User: What chemical problem does this site on a bacterial nucleotidyltransferase domain-containing protein pose for an 85-residue minibinder?

Target: MTDNEKKNILSKIVERIKNKIDVKEIIVFGSYLKNTAEQDADIDIVVILNETGIANNYKEKFKRKRKVTLLLNDIRKNIPLDILVYSSEEWEKLQQINSSFIKEINMNGLRIA

Starting binder: MKLSEEERRRLAAKFRRAMRRADRRRRRAGDDPFSPEEARRVYRIYLALLSGDEDEADRIAEAVRNDYYAMAADQLVLIYFDLRD

Modelled complex:
């Protein structure tokens, strides 16, 4: 996949999400960003919504995620896409914990929206 | 609610893929210790979803502490509900 193809896919993802959902931030991370991204490299993204509230169970988490994933169904059929969706409040709590996973996103992720 | 045979096959394939990706990401990070117990928790979520026990899947998912395996669990739950819709 060329750099232009990568940029086009990411731009399409951003446009679809922002047209329908009030997002604070979209970050791409992981192997997709590396020069050596493999042909089978997944797109890993974090979508941080402009909403508060912490999901108390997986059904609430699923509702939040589904708002985003439904917009991307055709892309998800053709390209492996892992999507994390958080409220602003949830994301702030994750920043306070600052696990190695969150550190990786903060240090090496690319904000695309 | 009981998944059809095809839905169970799809969930199984997605579970295996999610676990391989979690393992790959964890190894590339280089600083996250492997925990067989966290991997077993994701497997138990998978089994709970296969049996339609959404409450059990939720309880186990809340206990997952490793971010890479939590990502795998989240993907499984997403796929499960996509199959039901």

Reply: The binder must cover exposed nonpolar side chains while accommodating two oppositely charged patches. The target offers aromatic Y58, F62 and F101, an acidic cluster of D42, D44 and D82, and a basic cluster of K65, R66 and R76. The starting binder faces the acids with helix 1, reaches target Y58 with helix 3, and lays helix 4 across the rings and basic residues. All structures and binding changes here are computational predictions, not experimental observations. Each step is compared with the working design, the best so far.

User: What does A70Q do to the starting binder?

Reply: Binder A70, in helix 4, has no consistent contact with the target. The variant comes out ahead in the prediction and becomes the working design. Glutamine only grazes target Y58 and K61, but binder E62 takes over from binder D58 in hydrogen bonding to the target Y58 backbone. The benefit may therefore come from adjustments nearby.

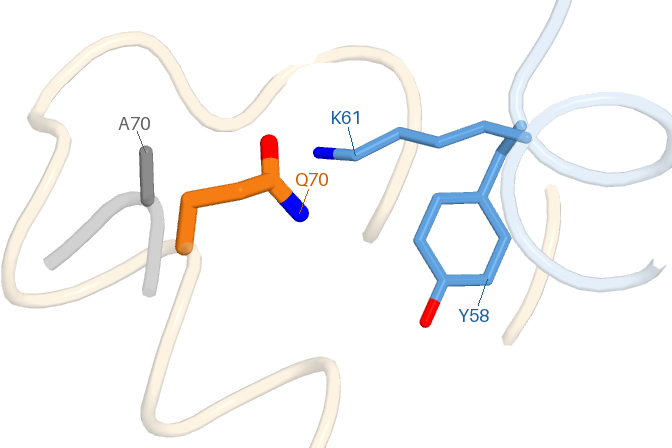
A70Q beside target Y58 and K61, with the old side chain gray, the new one orange and target residues blue. Each close-up shows one of several predicted models, with close polar atoms joined by dashes; the text counts only contacts that most of the models share.

User: What about D31S?

Reply: Binder D31 sits in a loop, resting against target S100 and hydrogen bonding to it. With serine, the design is much less likely to bind, by the model. It has no reliable placement on the target, so its contacts are unknown. Serine may be too short to preserve the bond.

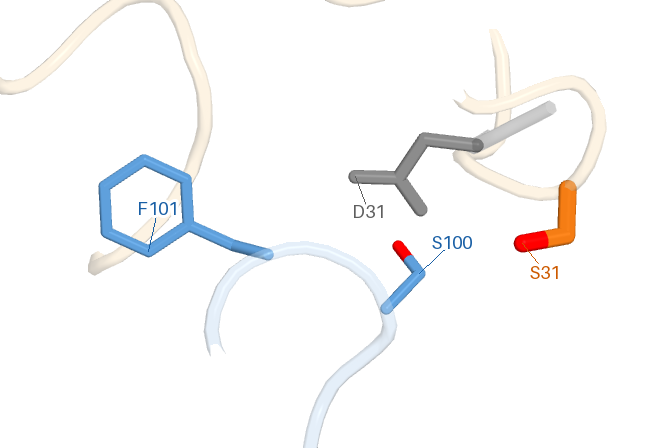
D31S near target S100 and F101, with the variant overlaid on the earlier design's pose.

User: And D31K?

Reply: This replaces the same partner of target S100 with a long, positive side chain. The variant is expected to be a weaker binder, again with an uncertain placement. Both results suggest that aspartate's carboxylate, a good hydrogen bond acceptor, suits this spot. Binder D31 stays.

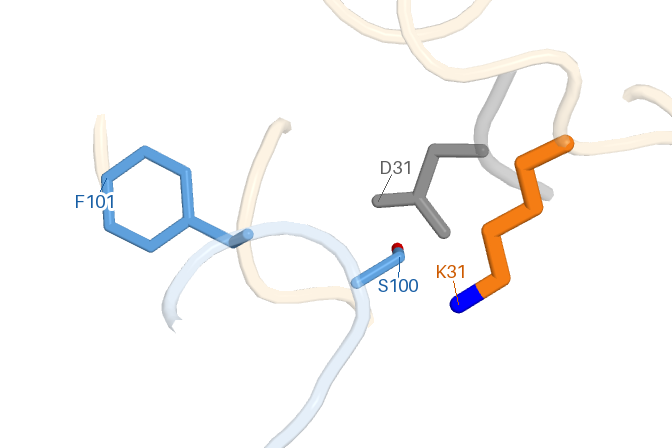
D31K with target S100 and F101.

User: How does E62H fare?

Reply: Binder E62, in helix 3, lies against target N57 and Y58 and bonds to the latter's backbone. The substitution comes out behind in the prediction. Histidine merely brushes target N56, and losing the backbone hydrogen bond is a plausible cause.

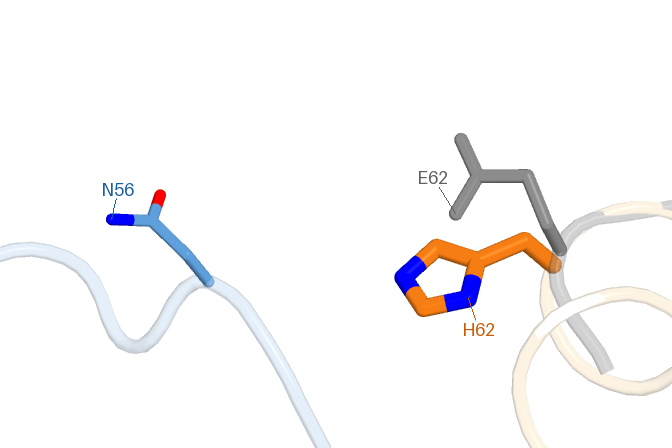
E62H near target N56, with the old binder overlaid on the new pose.

User: What happens with R17K and D85S together?

Reply: Binder R17, in helix 1, forms a salt bridge with target D42 and touches target P80. The binder's terminal D85 pairs with target R66. The variant is less likely to bind, by the model. Lysine keeps the bridge but loses the proline contact, while serine hardly reaches target R66. Either substitution could be responsible.

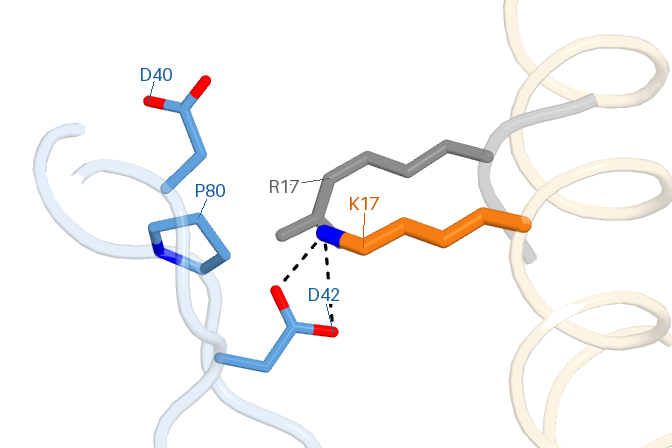
R17K with target D40, D42 and P80.

User: And R17L alone?

Reply: This exchanges the arginine touching target D42 and P80 for a nonpolar residue. The design is expected to be a weaker binder, so R17 stays. Leucine finds no lasting contact, and binder R21 loses its bridge to target D44. Removing positive charge beside the acidic cluster is the likely cost.

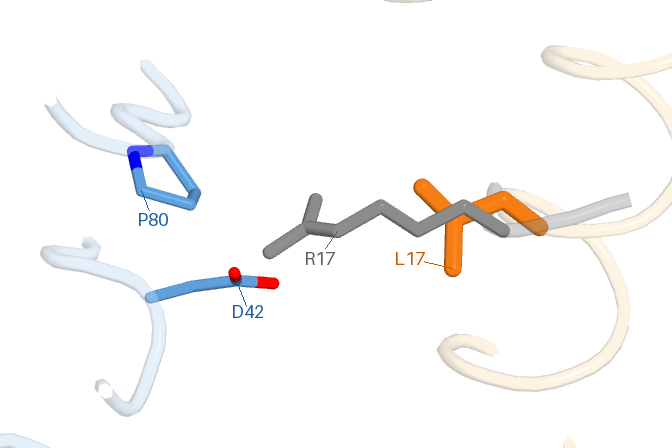
R17L with target D42 and P80.

User: What does combining E62R and F81V do?

Reply: Binder E62 contacts target N57 and bonds to the target Y58 backbone, while binder F81, in helix 4, rests on target F62. The pair comes out far behind in the prediction, with no dependable binding arrangement. Arginine may disrupt the backbone bond and valine may cover the ring poorly, but their effects cannot be separated.

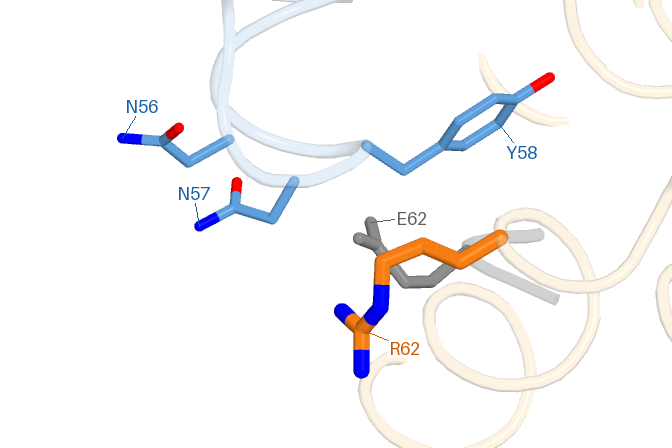
E62R with target N56, N57 and Y58.

User: How about Q75I?

Reply: Binder Q75, in helix 4, hydrogen bonds to target D82 and the backbone of target L81. With isoleucine, the design is less likely to bind, by the model. Its placement is too uncertain to describe, but an isoleucine side chain cannot form those bonds, which probably matters beside these polar groups.

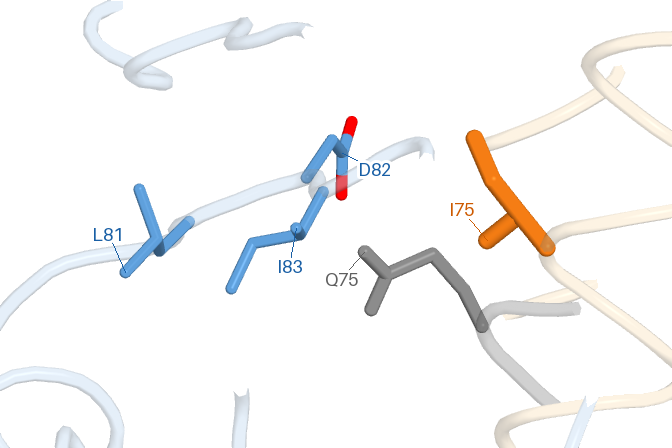
Q75I with target L81, D82 and I83.

User: What does R21K change?

Reply: Binder R21, in helix 1, forms salt bridges with target D42, D44 and D82. The variant is expected to be a stronger binder, and R21K joins A70Q in the working design. Lysine keeps those bridges, while binder R25 loses its own to target D82. The compact charged tip may fit the cluster better, though the contacts alone do not explain the gain.

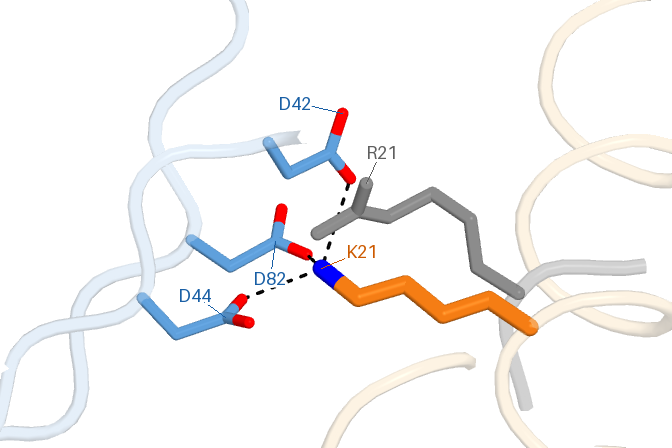
R21K with target D42, D44 and D82.

User: What about D58Y with E62N?

Reply: Both are in helix 3. Binder D58 currently touches target K59, and binder E62 touches target N57 and bonds to the target Y58 backbone. This step comes out ahead in the prediction, and both substitutions are carried forward.

The binder's new tyrosine lies against target Y58 and K59, while asparagine keeps the backbone bond and also rests against target Y58. Added aromatic packing with the hydrogen bond preserved is a plausible reason, but neither substitution can be credited alone. Binder R17 loses its contacts with target D42 and P80, so these appear dispensable here.

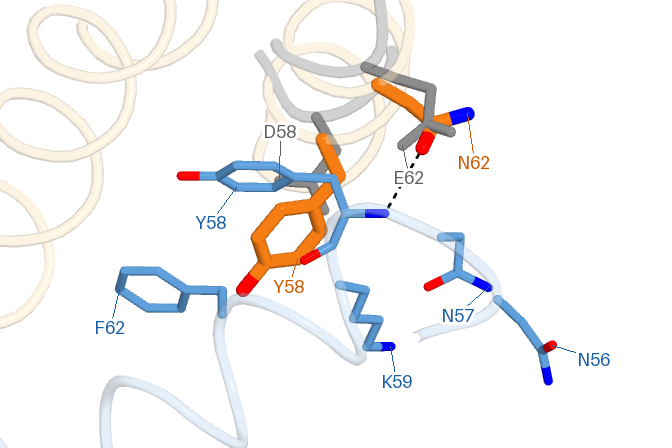
E62N and D58Y with target N56, N57, Y58, K59 and F62.

User: How do Y58W and A61V in the binder fare together?

Reply: Binder Y58 contacts target Y58 and K59, and binder A61, a helical turn away, touches that same target tyrosine. The variant is less likely to bind, by the model. Both new residues still meet target Y58, but tryptophan trades target K59 for F62. The combined bulk may fit less comfortably, though either change could be the cause.

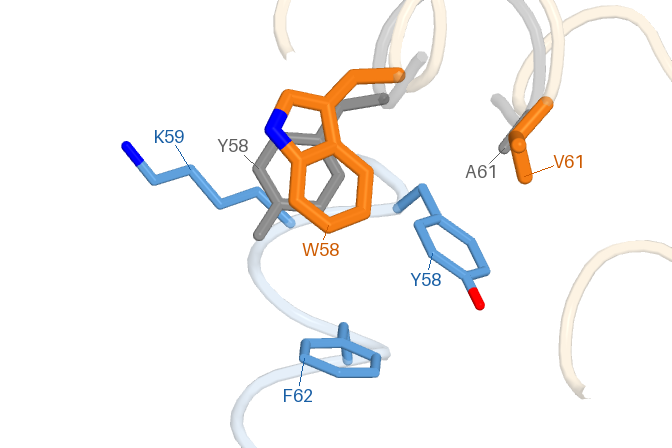
Binder Y58W and A61V with target Y58, K59 and F62.

User: What happens with L78E?

Reply: Binder L78, in helix 4, sits among target F62, R66, T69 and R76. With glutamate, the design is more likely to bind, by the model, and becomes the working design.

Glutamate still lies against target F62, T69 and R76, adding salt bridges to target K65, R66 and R76 and a hydrogen bond to target T69. Binder D74 gives up its bridge to target K65. Placing a charge in an interface costs favorable contact with water, but these surrounding partners probably repay that cost.

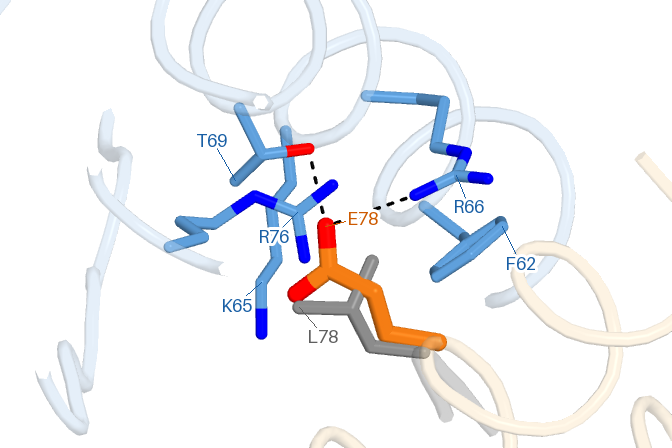
L78E with target F62, K65, R66, T69 and R76.

User: What does F15Y do?

Reply: Binder F15, in helix 1, makes no regular contact with the target. The variant comes out about level in the prediction and is not kept. Tyrosine does not engage the target either. Bridges appear from binder R24 to target D40 and from binder R25 to target E104, without evident benefit.

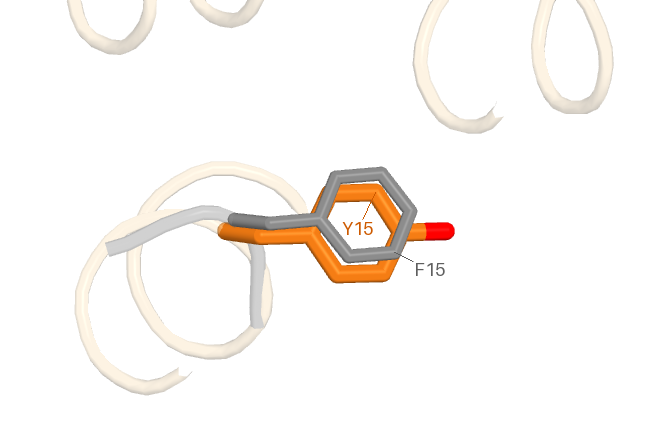
F15Y, with no target residue near enough to draw.

User: And A63L?

Reply: Binder A63, in helix 3, has no stable partner on the target. The design is about as likely to bind, by the model, so alanine stays. Leucine also finds no partner, which probably explains why its extra nonpolar surface adds nothing.

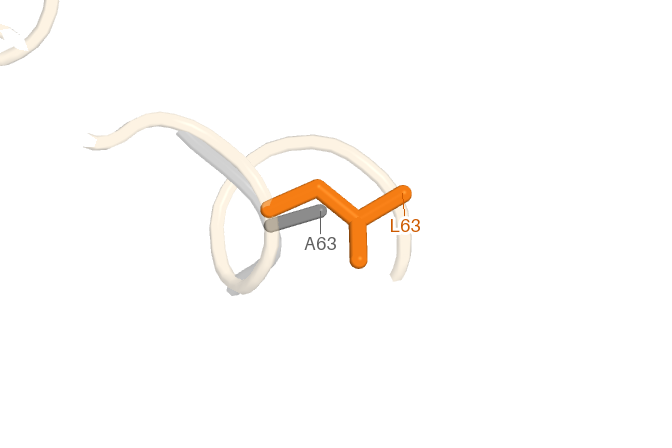
A63L, with no target residue within drawing range.

User: How about L76I?

Reply: Binder L76 is in helix 4 but has no persistent target contact. The variant is expected to bind about equally well and is not adopted. Isoleucine likewise stays out of the interface, which may be why the change is tolerated.

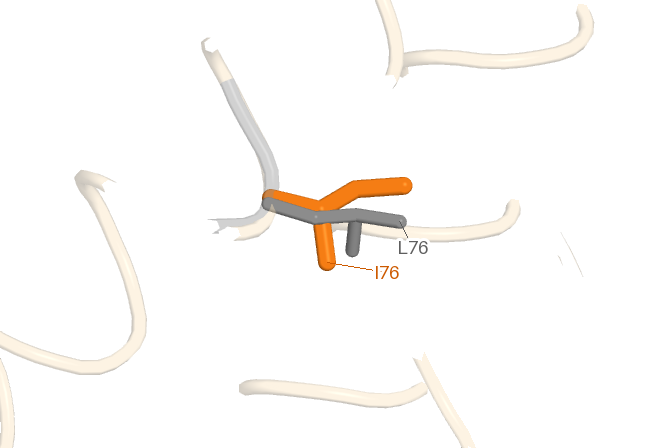
L76I, with no target residue close enough to show.

User: What happens with V77A?

Reply: Binder V77, in helix 4, nestles against target Y58 and F62. The variant is expected to be a much weaker binder. Alanine still touches both, but the binder shifts: its Y58 leaves target K59, its A61 leaves target Y58, and its K21 loses the bridge to target D44. New contacts form elsewhere, yet valine's bulk seems needed to seat the binder.

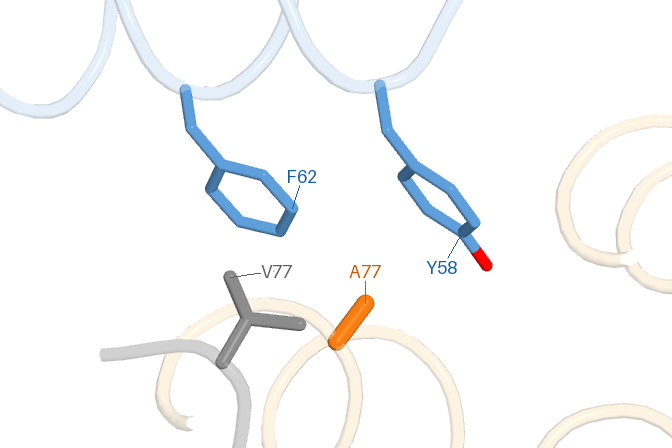
V77A with target Y58 and F62.

User: And V77W?

Reply: This puts a large ring system where valine meets target Y58 and F62. It comes out behind in the prediction, so valine stays. Tryptophan touches both residues, but binder N62 no longer rests against target Y58, and binder Q75 loses its hydrogen bond to target D82. Taken with the alanine result, this suggests a space suited to an intermediate size.

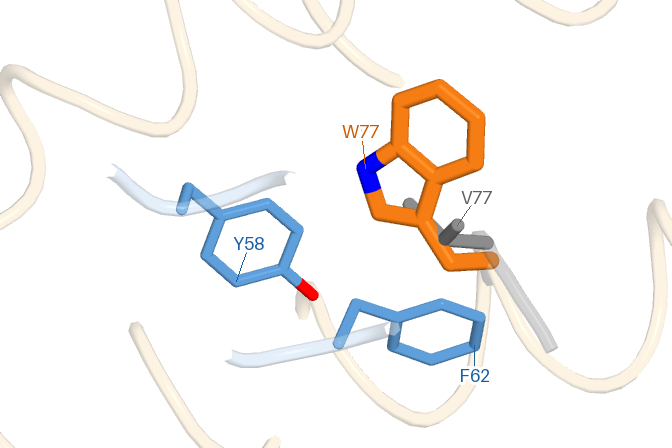
V77W with target Y58 and F62.

User: Which design is best overall?

Reply: The one carrying A70Q, R21K, D58Y, E62N and L78E. It comes out far ahead of the starting binder in the prediction, and its interface is modelled with confidence.

Final binder: MKLSEEERRRLAAKFRRAMRKADRRRRRAGDDPFSPEEARRVYRIYLALLSGDEDEAYRIANAVRNDYYQMAADQLVEIYFDLRD

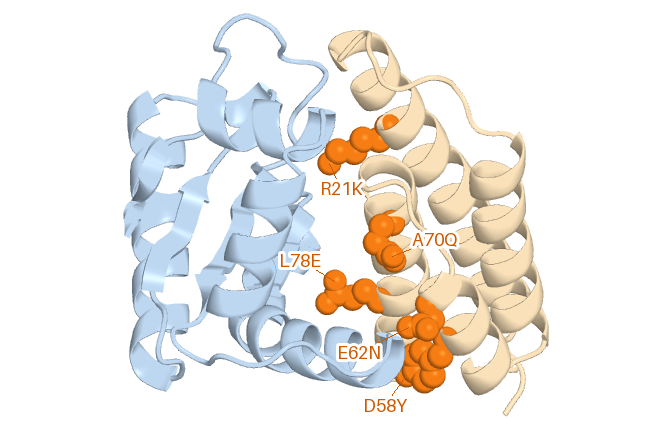
The whole final complex, with the target pale blue, the binder pale orange and side chains that differ from the start as orange spheres.

User: What does this target want from a binder?

Reply: The predictions favor complementary charge at both patches. Binder K21 and R25 face the target's acids, while binder E78 and D82 face its basic cluster, where glutamate is preferred to leucine at position 78.

Around target Y58 and F62, they favor closely sized nonpolar groups, above all binder V77, accompanied by binder Y58, A61 and F81. Binder Y68 and M71 cover target F101, although no substitution tests them. The favored polar partners are binder D31 for target S100, binder N62 for the target Y58 backbone and binder Q75 for target D82, with binder Q70 at the rim.

The predictions argue against alanine or tryptophan at binder position 77, enlarging 58 and 61 together, leucine at 17, and giving up the hydrogen bonds at 31, 62 or 75.